Biochemist: The target is a SprT-like domain-containing protein from Bacillota, possibly just one domain of it: MFTINGIEWNLIFVNSASPDLLRSDGTTSLAVTDWSCRSIFVSTAPKGAYLRRIIAHELCHAFCFSYDIEMPIEQEEYLAGWISLYGTDLVYLLDNIMSSLARRAV

The starting binder is this nanobody: EVQLVESGGGLVQAGGSLRLSCAASGFTSRIGLMTWYRQAPGKEREWVAAIQIDGDISYADSVKGRFTISRDNSKNTVYLQMNSLKPEDTAVYYCNVVPDDPFDPDKGYWGQGTQVTVSS

Folding the sequences together gives this model.
Amino acid sequence: MFTINGIEWNLIFVNSASPDLLRSDGTTSLAVTDWSCRSIFVSTAPKGAYLRRIIAHELCHAFCFSYDIEMPIEQEEYLAGWISLYGTDLVYLLDNIMSSLARRAV
Amino acid sequence: EVQLVESGGGLVQAGGSLRLSCAASGFTSRIGLMTWYRQAPGKEREWVAAIQIDGDISYADSVKGRFTISRDNSKNTVYLQMNSLKPEDTAVYYCNVVPDDPFDPDKGYWGQGTQVTVSS
Repeated sequence: MFTINGIEWNLIFVNSASPDLLRSDGTTSLAVTDWSCRSIFVSTAPKGAYLRRIIAHELCHAFCFSYDIEMPIEQEEYLAGWISLYGTDLVYLLDNIMSSLARRAV
Repeated sequence: EVQLVESGGGLVQAGGSLRLSCAASGFTSRIGLMTWYRQAPGKEREWVAAIQIDGDISYADSVKGRFTISRDNSKNTVYLQMNSLKPEDTAVYYCNVVPDDPFDPDKGYWGQGTQVTVSS
């Protein structure tokens, strides 16, 4: 359980064959963000850094729901992919730059 | 077109061994996750073993020490070596394959399954 913009969310691990992960084309997702119940459903199969990337992807969707940010779904998927790959590195680099600037401003 | 072909099932005596294969074709990206599941008659499909692109491997408690998952990236094939088989391992075994595509990461594909029957 966690909170985004005052909204409580659940992270729920399910079997990869669960209907909560089934797509309309008969394939299964590794994770699904469901606004109707404010839950992220995640397959139990992925582990470690791979799991981290999958959850980061879904957190992008949860943020968009929680802050009422609308965009075409193709665009949102691209953003989620970008965040899942580079989000941590971007924030870490930004923090390091800002720390360097603070040290220069005596 | 994506295709998954499981093979290597059959009838075997308890204590015996089988090696399952799942050959994947039609994928345009590297395979991120390969998983074996099984489904006995009248039961829900259950997770058995998984191997990730980074080499991380996991097993269900019921098969630890008896089953070994491996992959051959040059052939896009995952294997399940099943040793010390028990009648309760009788099931249809399915592979599930998810490509490693961060911008479209969630499409897992199912094979048609291969029957494993372990007689007592």

How does it sit?

Structural biologist: All the structures and binding outcomes here come from computation, not measurement. Numbering runs sequentially along each chain, with no antibody scheme. The binder's CDR3 spans the target's Thr27–Leu30 loop and nearby helices, setting binder Phe103 against target Tyr78, Gly81, Trp82 and Leu85. CDR1 and CDR2 meet target Tyr50, while the framework rests against target Asn15–Ala17.

Biochemist: What happens with p.Leu33Gln and p.Asp106Thr?

Structural biologist: The candidate ranks worse than the parent sequence, meaning the best design so far. Binder Leu33 in CDR1 lies against target Ala45 and Tyr50, and binder Asp106 touches target Ser29 near the like-charged Glu58. Glutamine may spoil a hydrophobic contact, but the new pose is uncertain and neither edit is isolated.

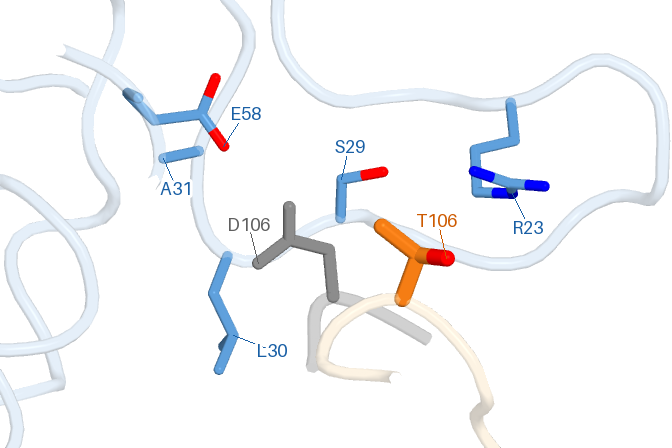
The p.Asp106Thr site, with the old side chain gray, the new one orange, and target residues including Ser29 and Glu58 blue. Only one of the repeated predictions is pictured each time, with dashes for its possible hydrogen bonds; the text follows the consensus of the predictions, so the two can differ.

Biochemist: And p.Pro105Met with p.Lys107Gln?

Structural biologist: The ranking hardly moves. Binder Pro105 contacts target His57, and binder Lys107 sits beside target Arg23. Removing that positive pairing sounds helpful, but no net gain appears, and there is no reliable pose to explain why.

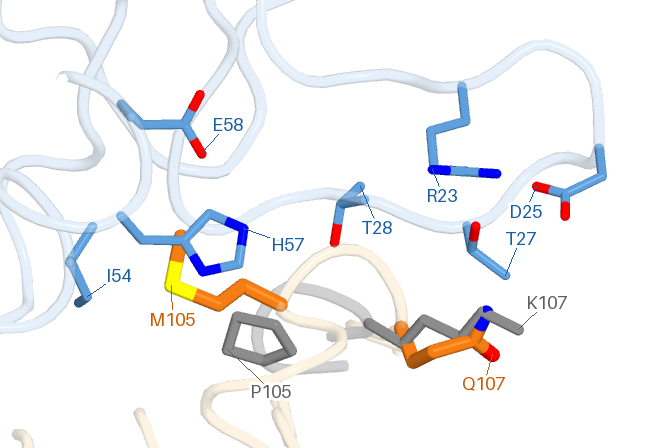
Edits p.Pro105Met and p.Lys107Gln near target Arg23 and His57.

Biochemist: What about p.Val98Pro with p.Pro99Leu?

Structural biologist: Predicted binding is weaker. Binder Val98 rests on target Leu30, while binder Pro99 only grazes target Tyr50. Shifting a rigid proline could reshape CDR3, though the resulting contacts are unresolved.

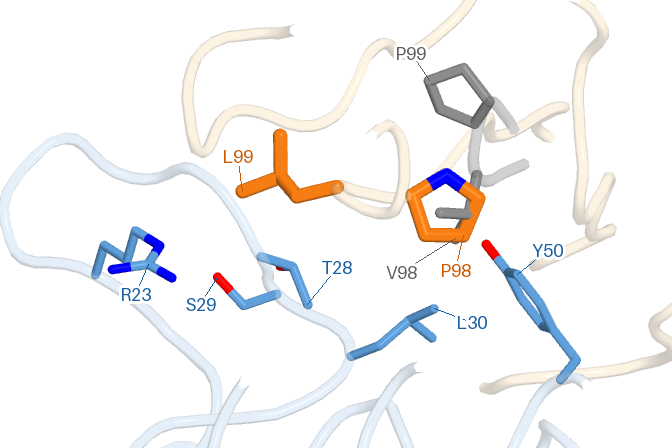
Edits p.Val98Pro and p.Pro99Leu near target Leu30 and Tyr50.

Biochemist: How do p.Leu33Phe and p.Asp56Trp fare?

Structural biologist: They rank about level with the parent sequence. Phenylalanine might preserve leucine's hydrophobic contact with target Ala45 and Tyr50, and binder Asp56 in CDR2 has no steady contact to lose. Neither replacement can be placed confidently.

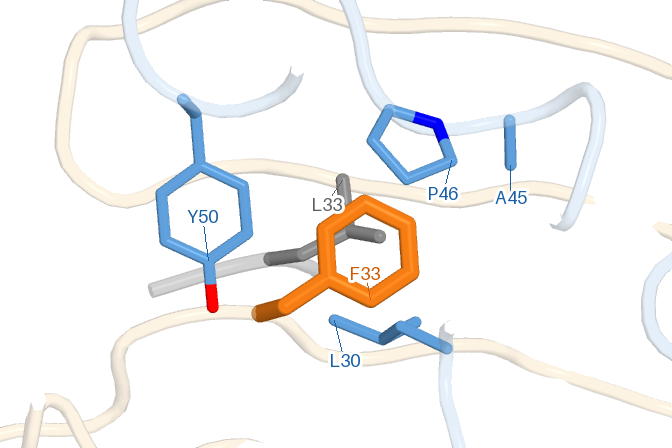
Edit p.Leu33Phe beside target Ala45 and Tyr50.

Biochemist: What does p.Gly108Arg do?

Structural biologist: It ranks worse. Binder Gly108 forms a backbone-to-backbone hydrogen bond with target Thr28. A long, charged side chain may fit poorly so close to that loop, although no dependable pose shows this.

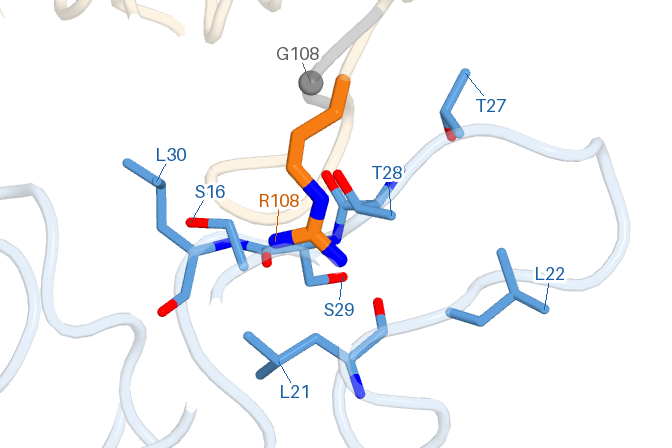
Edit p.Gly108Arg, laid onto the earlier pose, near target Thr28 and Leu30.

Biochemist: And p.Leu33Arg?

Structural biologist: Predicted binding weakens. Arginine's placement is uncertain, but I infer that its charge suits target Ala45 and Tyr50 less well than leucine's hydrocarbon does.

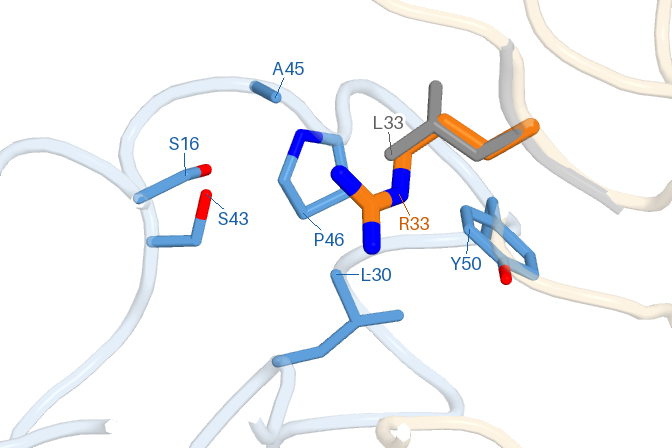
Edit p.Leu33Arg, overlaid on the earlier pose, beside target Ala45 and Tyr50.

Biochemist: What of p.Asp100Gln with p.Asp106His?

Structural biologist: The rank is essentially unchanged. The binder gives up Asp100's salt bridge to target Arg53, but also sheds a negative charge near target Glu58. Those effects might cancel, though the new arrangement is unclear.

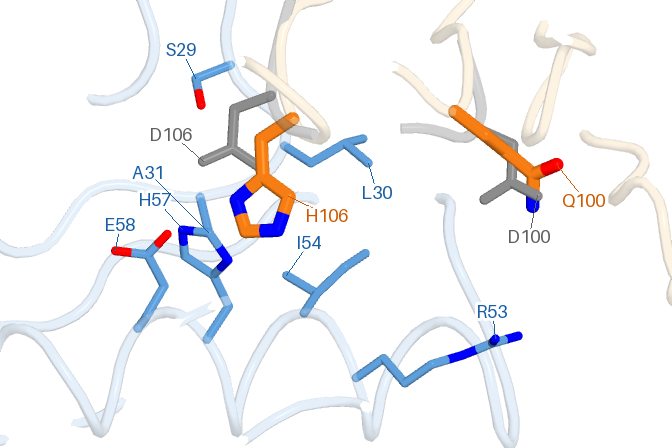
Edits p.Asp100Gln and p.Asp106His near target Arg53 and Glu58.

Biochemist: How about p.Tyr109Glu?

Structural biologist: Predicted binding stays much the same. Binder Tyr109 leans on target Thr27, which glutamate only brushes, so that contact seems to contribute little.

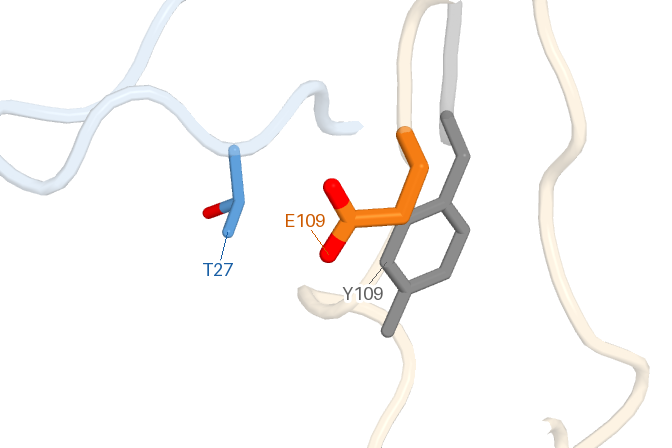
Edit p.Tyr109Glu beside target Thr27.

Biochemist: And p.Gln52Glu with p.Asp100Glu?

Structural biologist: This candidate ranks worse, leaving the starting design as the parent sequence. Binder Gln52 in CDR2 contacts target Pro46, Lys47 and Tyr50 and hydrogen-bonds to the Lys47 backbone. Glutamate lacks glutamine's amide donor, and lengthening binder Asp100 could disturb its bridge to target Arg53. Without a trustworthy pose, either explanation remains possible.

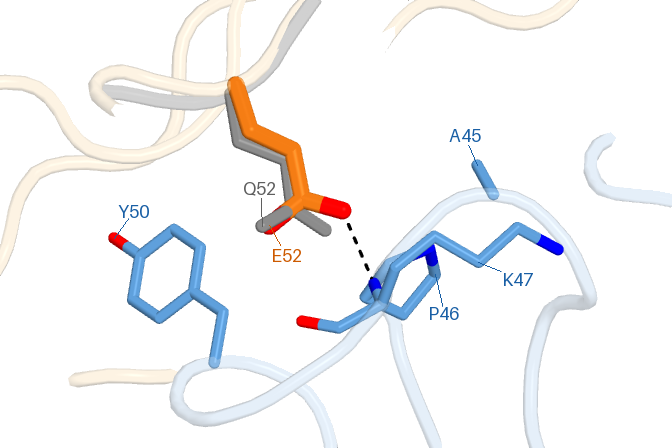
Edit p.Gln52Glu near target Pro46, Lys47 and Tyr50.

Biochemist: What comes of p.Asp100Asn with p.Pro105Arg?

Structural biologist: The pair ranks better, and both edits enter the parent sequence. Binder Asn100 hydrogen-bonds to target Arg53, while the salt bridge passes to binder Asp106. Where proline met target His57, binder Arg105 forms a salt bridge with target Glu77 and a backbone hydrogen bond to target Ser29, despite lying against the target's positive Arg23. Binder Leu33 gains target Leu30, and binder Lys107 replaces Tyr109 against target Thr27. The rearranged charge pairing may help, but neither edit can take sole credit.

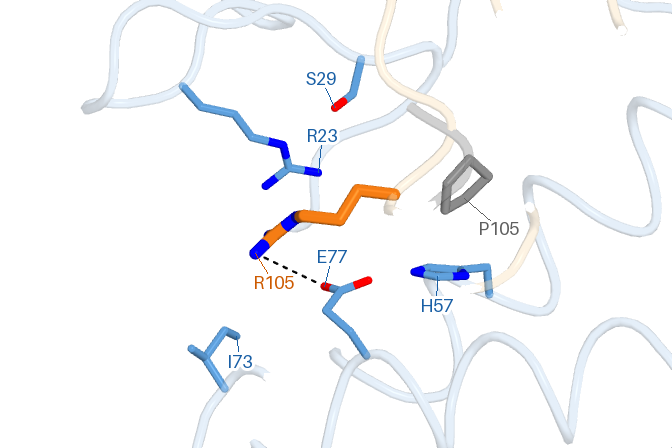
Edit p.Pro105Arg near target Arg23, Ser29 and Glu77.

Biochemist: From there, what does p.Arg105Trp do?

Structural biologist: It weakens predicted binding. Tryptophan cannot reproduce arginine's salt bridge with target Glu77, and its rigid bulk may be awkward here. Its own contacts are undetermined.

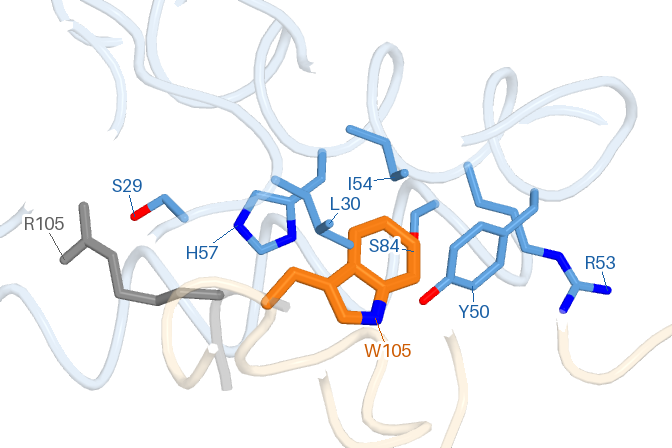
Edit p.Arg105Trp with target Ser29, Arg53 and His57.

Biochemist: And p.Leu33Arg in this parent sequence?

Structural biologist: It ranks far worse. Binder Leu33 now nestles against target Leu30 and Tyr50. Arginine again yields no convincing pose, and losing in both backgrounds suggests this patch prefers a nonpolar partner.

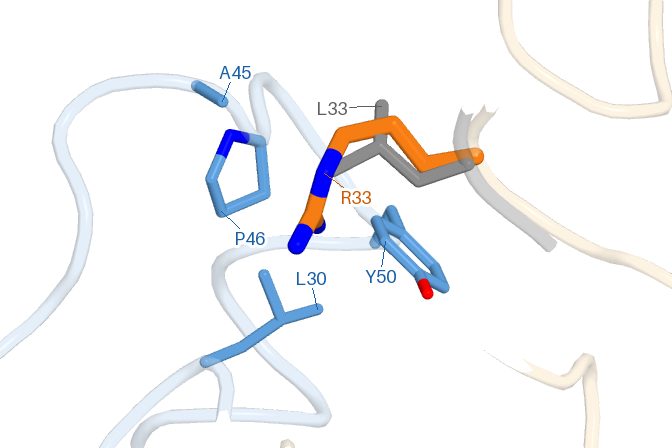
Edit p.Leu33Arg, superimposed on the earlier pose, near target Leu30 and Tyr50.

Biochemist: What about p.Asp106Glu with p.Gly108Ile?

Structural biologist: Predicted binding is far stronger, making this the new parent sequence. Binder Glu106 keeps aspartate's backbone hydrogen bond with target Leu30, its contacts with Leu30 and Ile54, and its salt bridge to Arg53. The longer side chain adds a hydrogen bond to target Tyr50. Binder Ile108 retains the backbone bond to target Thr28 and now covers Thr28, Ser29 and Leu30, plausibly filling space that glycine leaves empty. Either edit or both could drive the gain, which comes despite binder Asp104 approaching the target's negative Glu77.

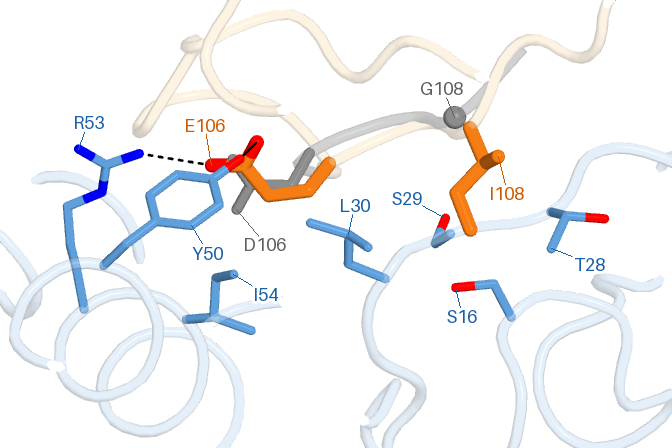
Edits p.Asp106Glu and p.Gly108Ile near target Thr28, Leu30, Tyr50 and Arg53.

Biochemist: How does p.Gly32Leu fare?

Structural biologist: It ranks far worse. Binder Gly32 in CDR1 just skims target Tyr50. Leucine may crowd the site or restrict a backbone shape that glycine allows, but its pose is too uncertain to tell.

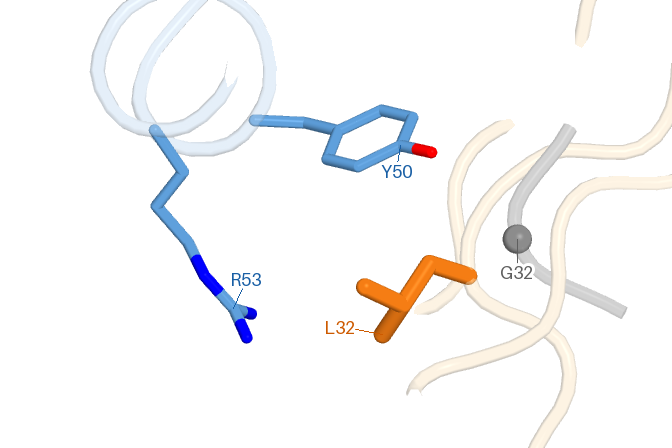
Edit p.Gly32Leu near target Tyr50 and Arg53.

Biochemist: And p.Asn100Tyr?

Structural biologist: This one ranks better and is carried forward. Asparagine's hydrogen bond to target Arg53 gives way to tyrosine lying against target Tyr50 and Arg53. A broad ring suits both aromatic and arginine neighbours, which may outweigh losing that bond and binder Glu106's packing against target Leu30.

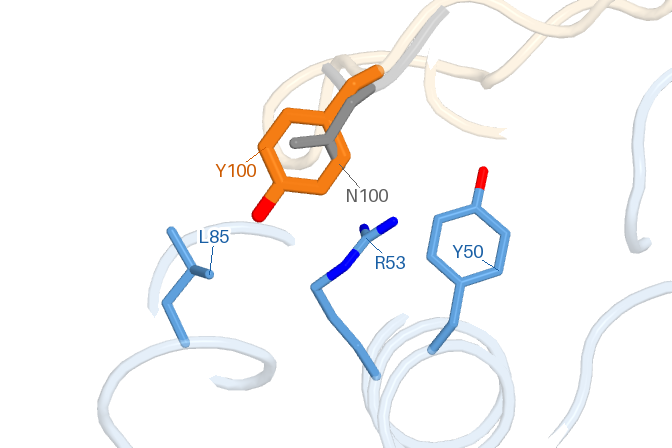
Edit p.Asn100Tyr beside target Tyr50 and Arg53.

Biochemist: What happens with p.Ile53Leu?

Structural biologist: The ranking holds about steady, so isoleucine stays. Binder Ile53 in CDR2 touches target Tyr50, whereas leucine makes no lasting contact, suggesting that this interaction is dispensable.

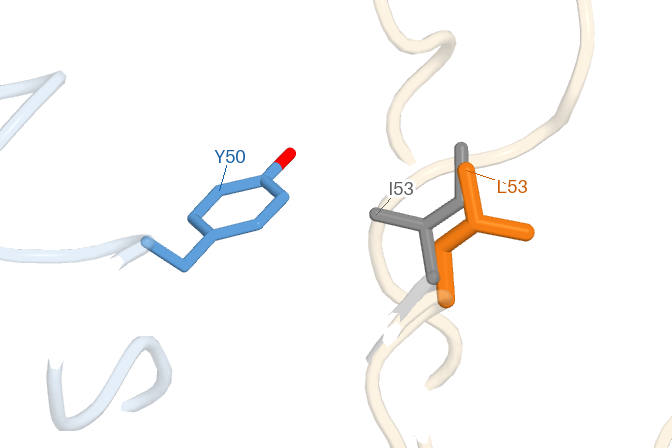
Edit p.Ile53Leu near target Tyr50.

Biochemist: And p.Gly32Thr?

Structural biologist: Predicted binding is weaker. Threonine makes fuller contact with target Tyr50 than glycine does, and binder Tyr37 and Glu106 gain contacts too. However, binder Tyr100, Pro102 and Ile108 lose their packing against target Tyr50, Arg53 and Ser16, respectively. The added side chain may displace more useful interactions.

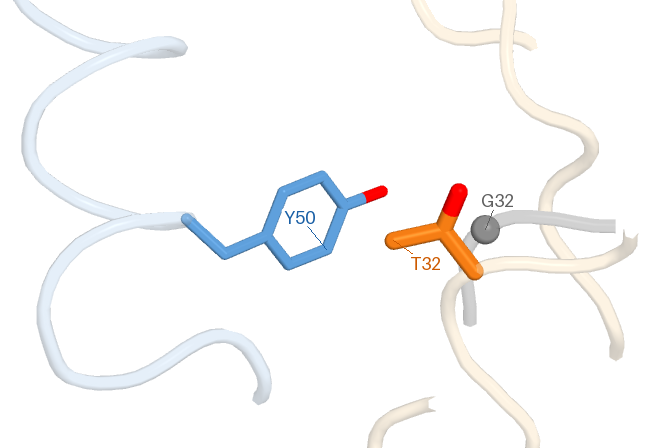
Edit p.Gly32Thr beside target Tyr50.

Biochemist: Which design ranks best overall?

Structural biologist: The one carrying p.Asp100Tyr, p.Pro105Arg, p.Asp106Glu and p.Gly108Ile relative to the start: EVQLVESGGGLVQAGGSLRLSCAASGFTSRIGLMTWYRQAPGKEREWVAAIQIDGDISYADSVKGRFTISRDNSKNTVYLQMNSLKPEDTAVYYCNVVPYDPFDREKIYWGQGTQVTVSS

It ranks far better than the starting design, with moderate confidence in its predicted interface.

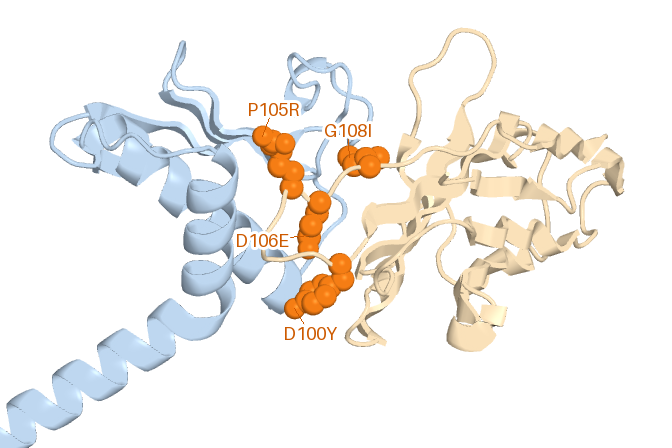
The final complex, with the target pale blue, the binder pale orange and the changed side chains as orange spheres.

Biochemist: So what does this target want from a binder?

Structural biologist: The predictions favor a CDR3 that pairs its backbone with target Thr28 and Leu30 and surrounds target Tyr50 and Arg53 with side chains. On the binder, that means aromatic Tyr100, supported by a single edit, and acidic Glu106 with hydrophobic Ile108, supported as a pair. Arginine is preferred over tryptophan at binder position 105, although its bridge to target Glu77 is absent from the final model.

They also favor keeping the binder's nonpolar Leu33 and tiny Gly32. Binder Gln52, Val98 and Phe103 hold their places in the interface, as do framework Tyr37, Arg45 and Trp110, but no candidate isolates their contributions. In the binder, the predictions argue against arginine at 33 or 108, added bulk at 32, moving the proline from 99 to 98, and combining glutamates at 52 and 100.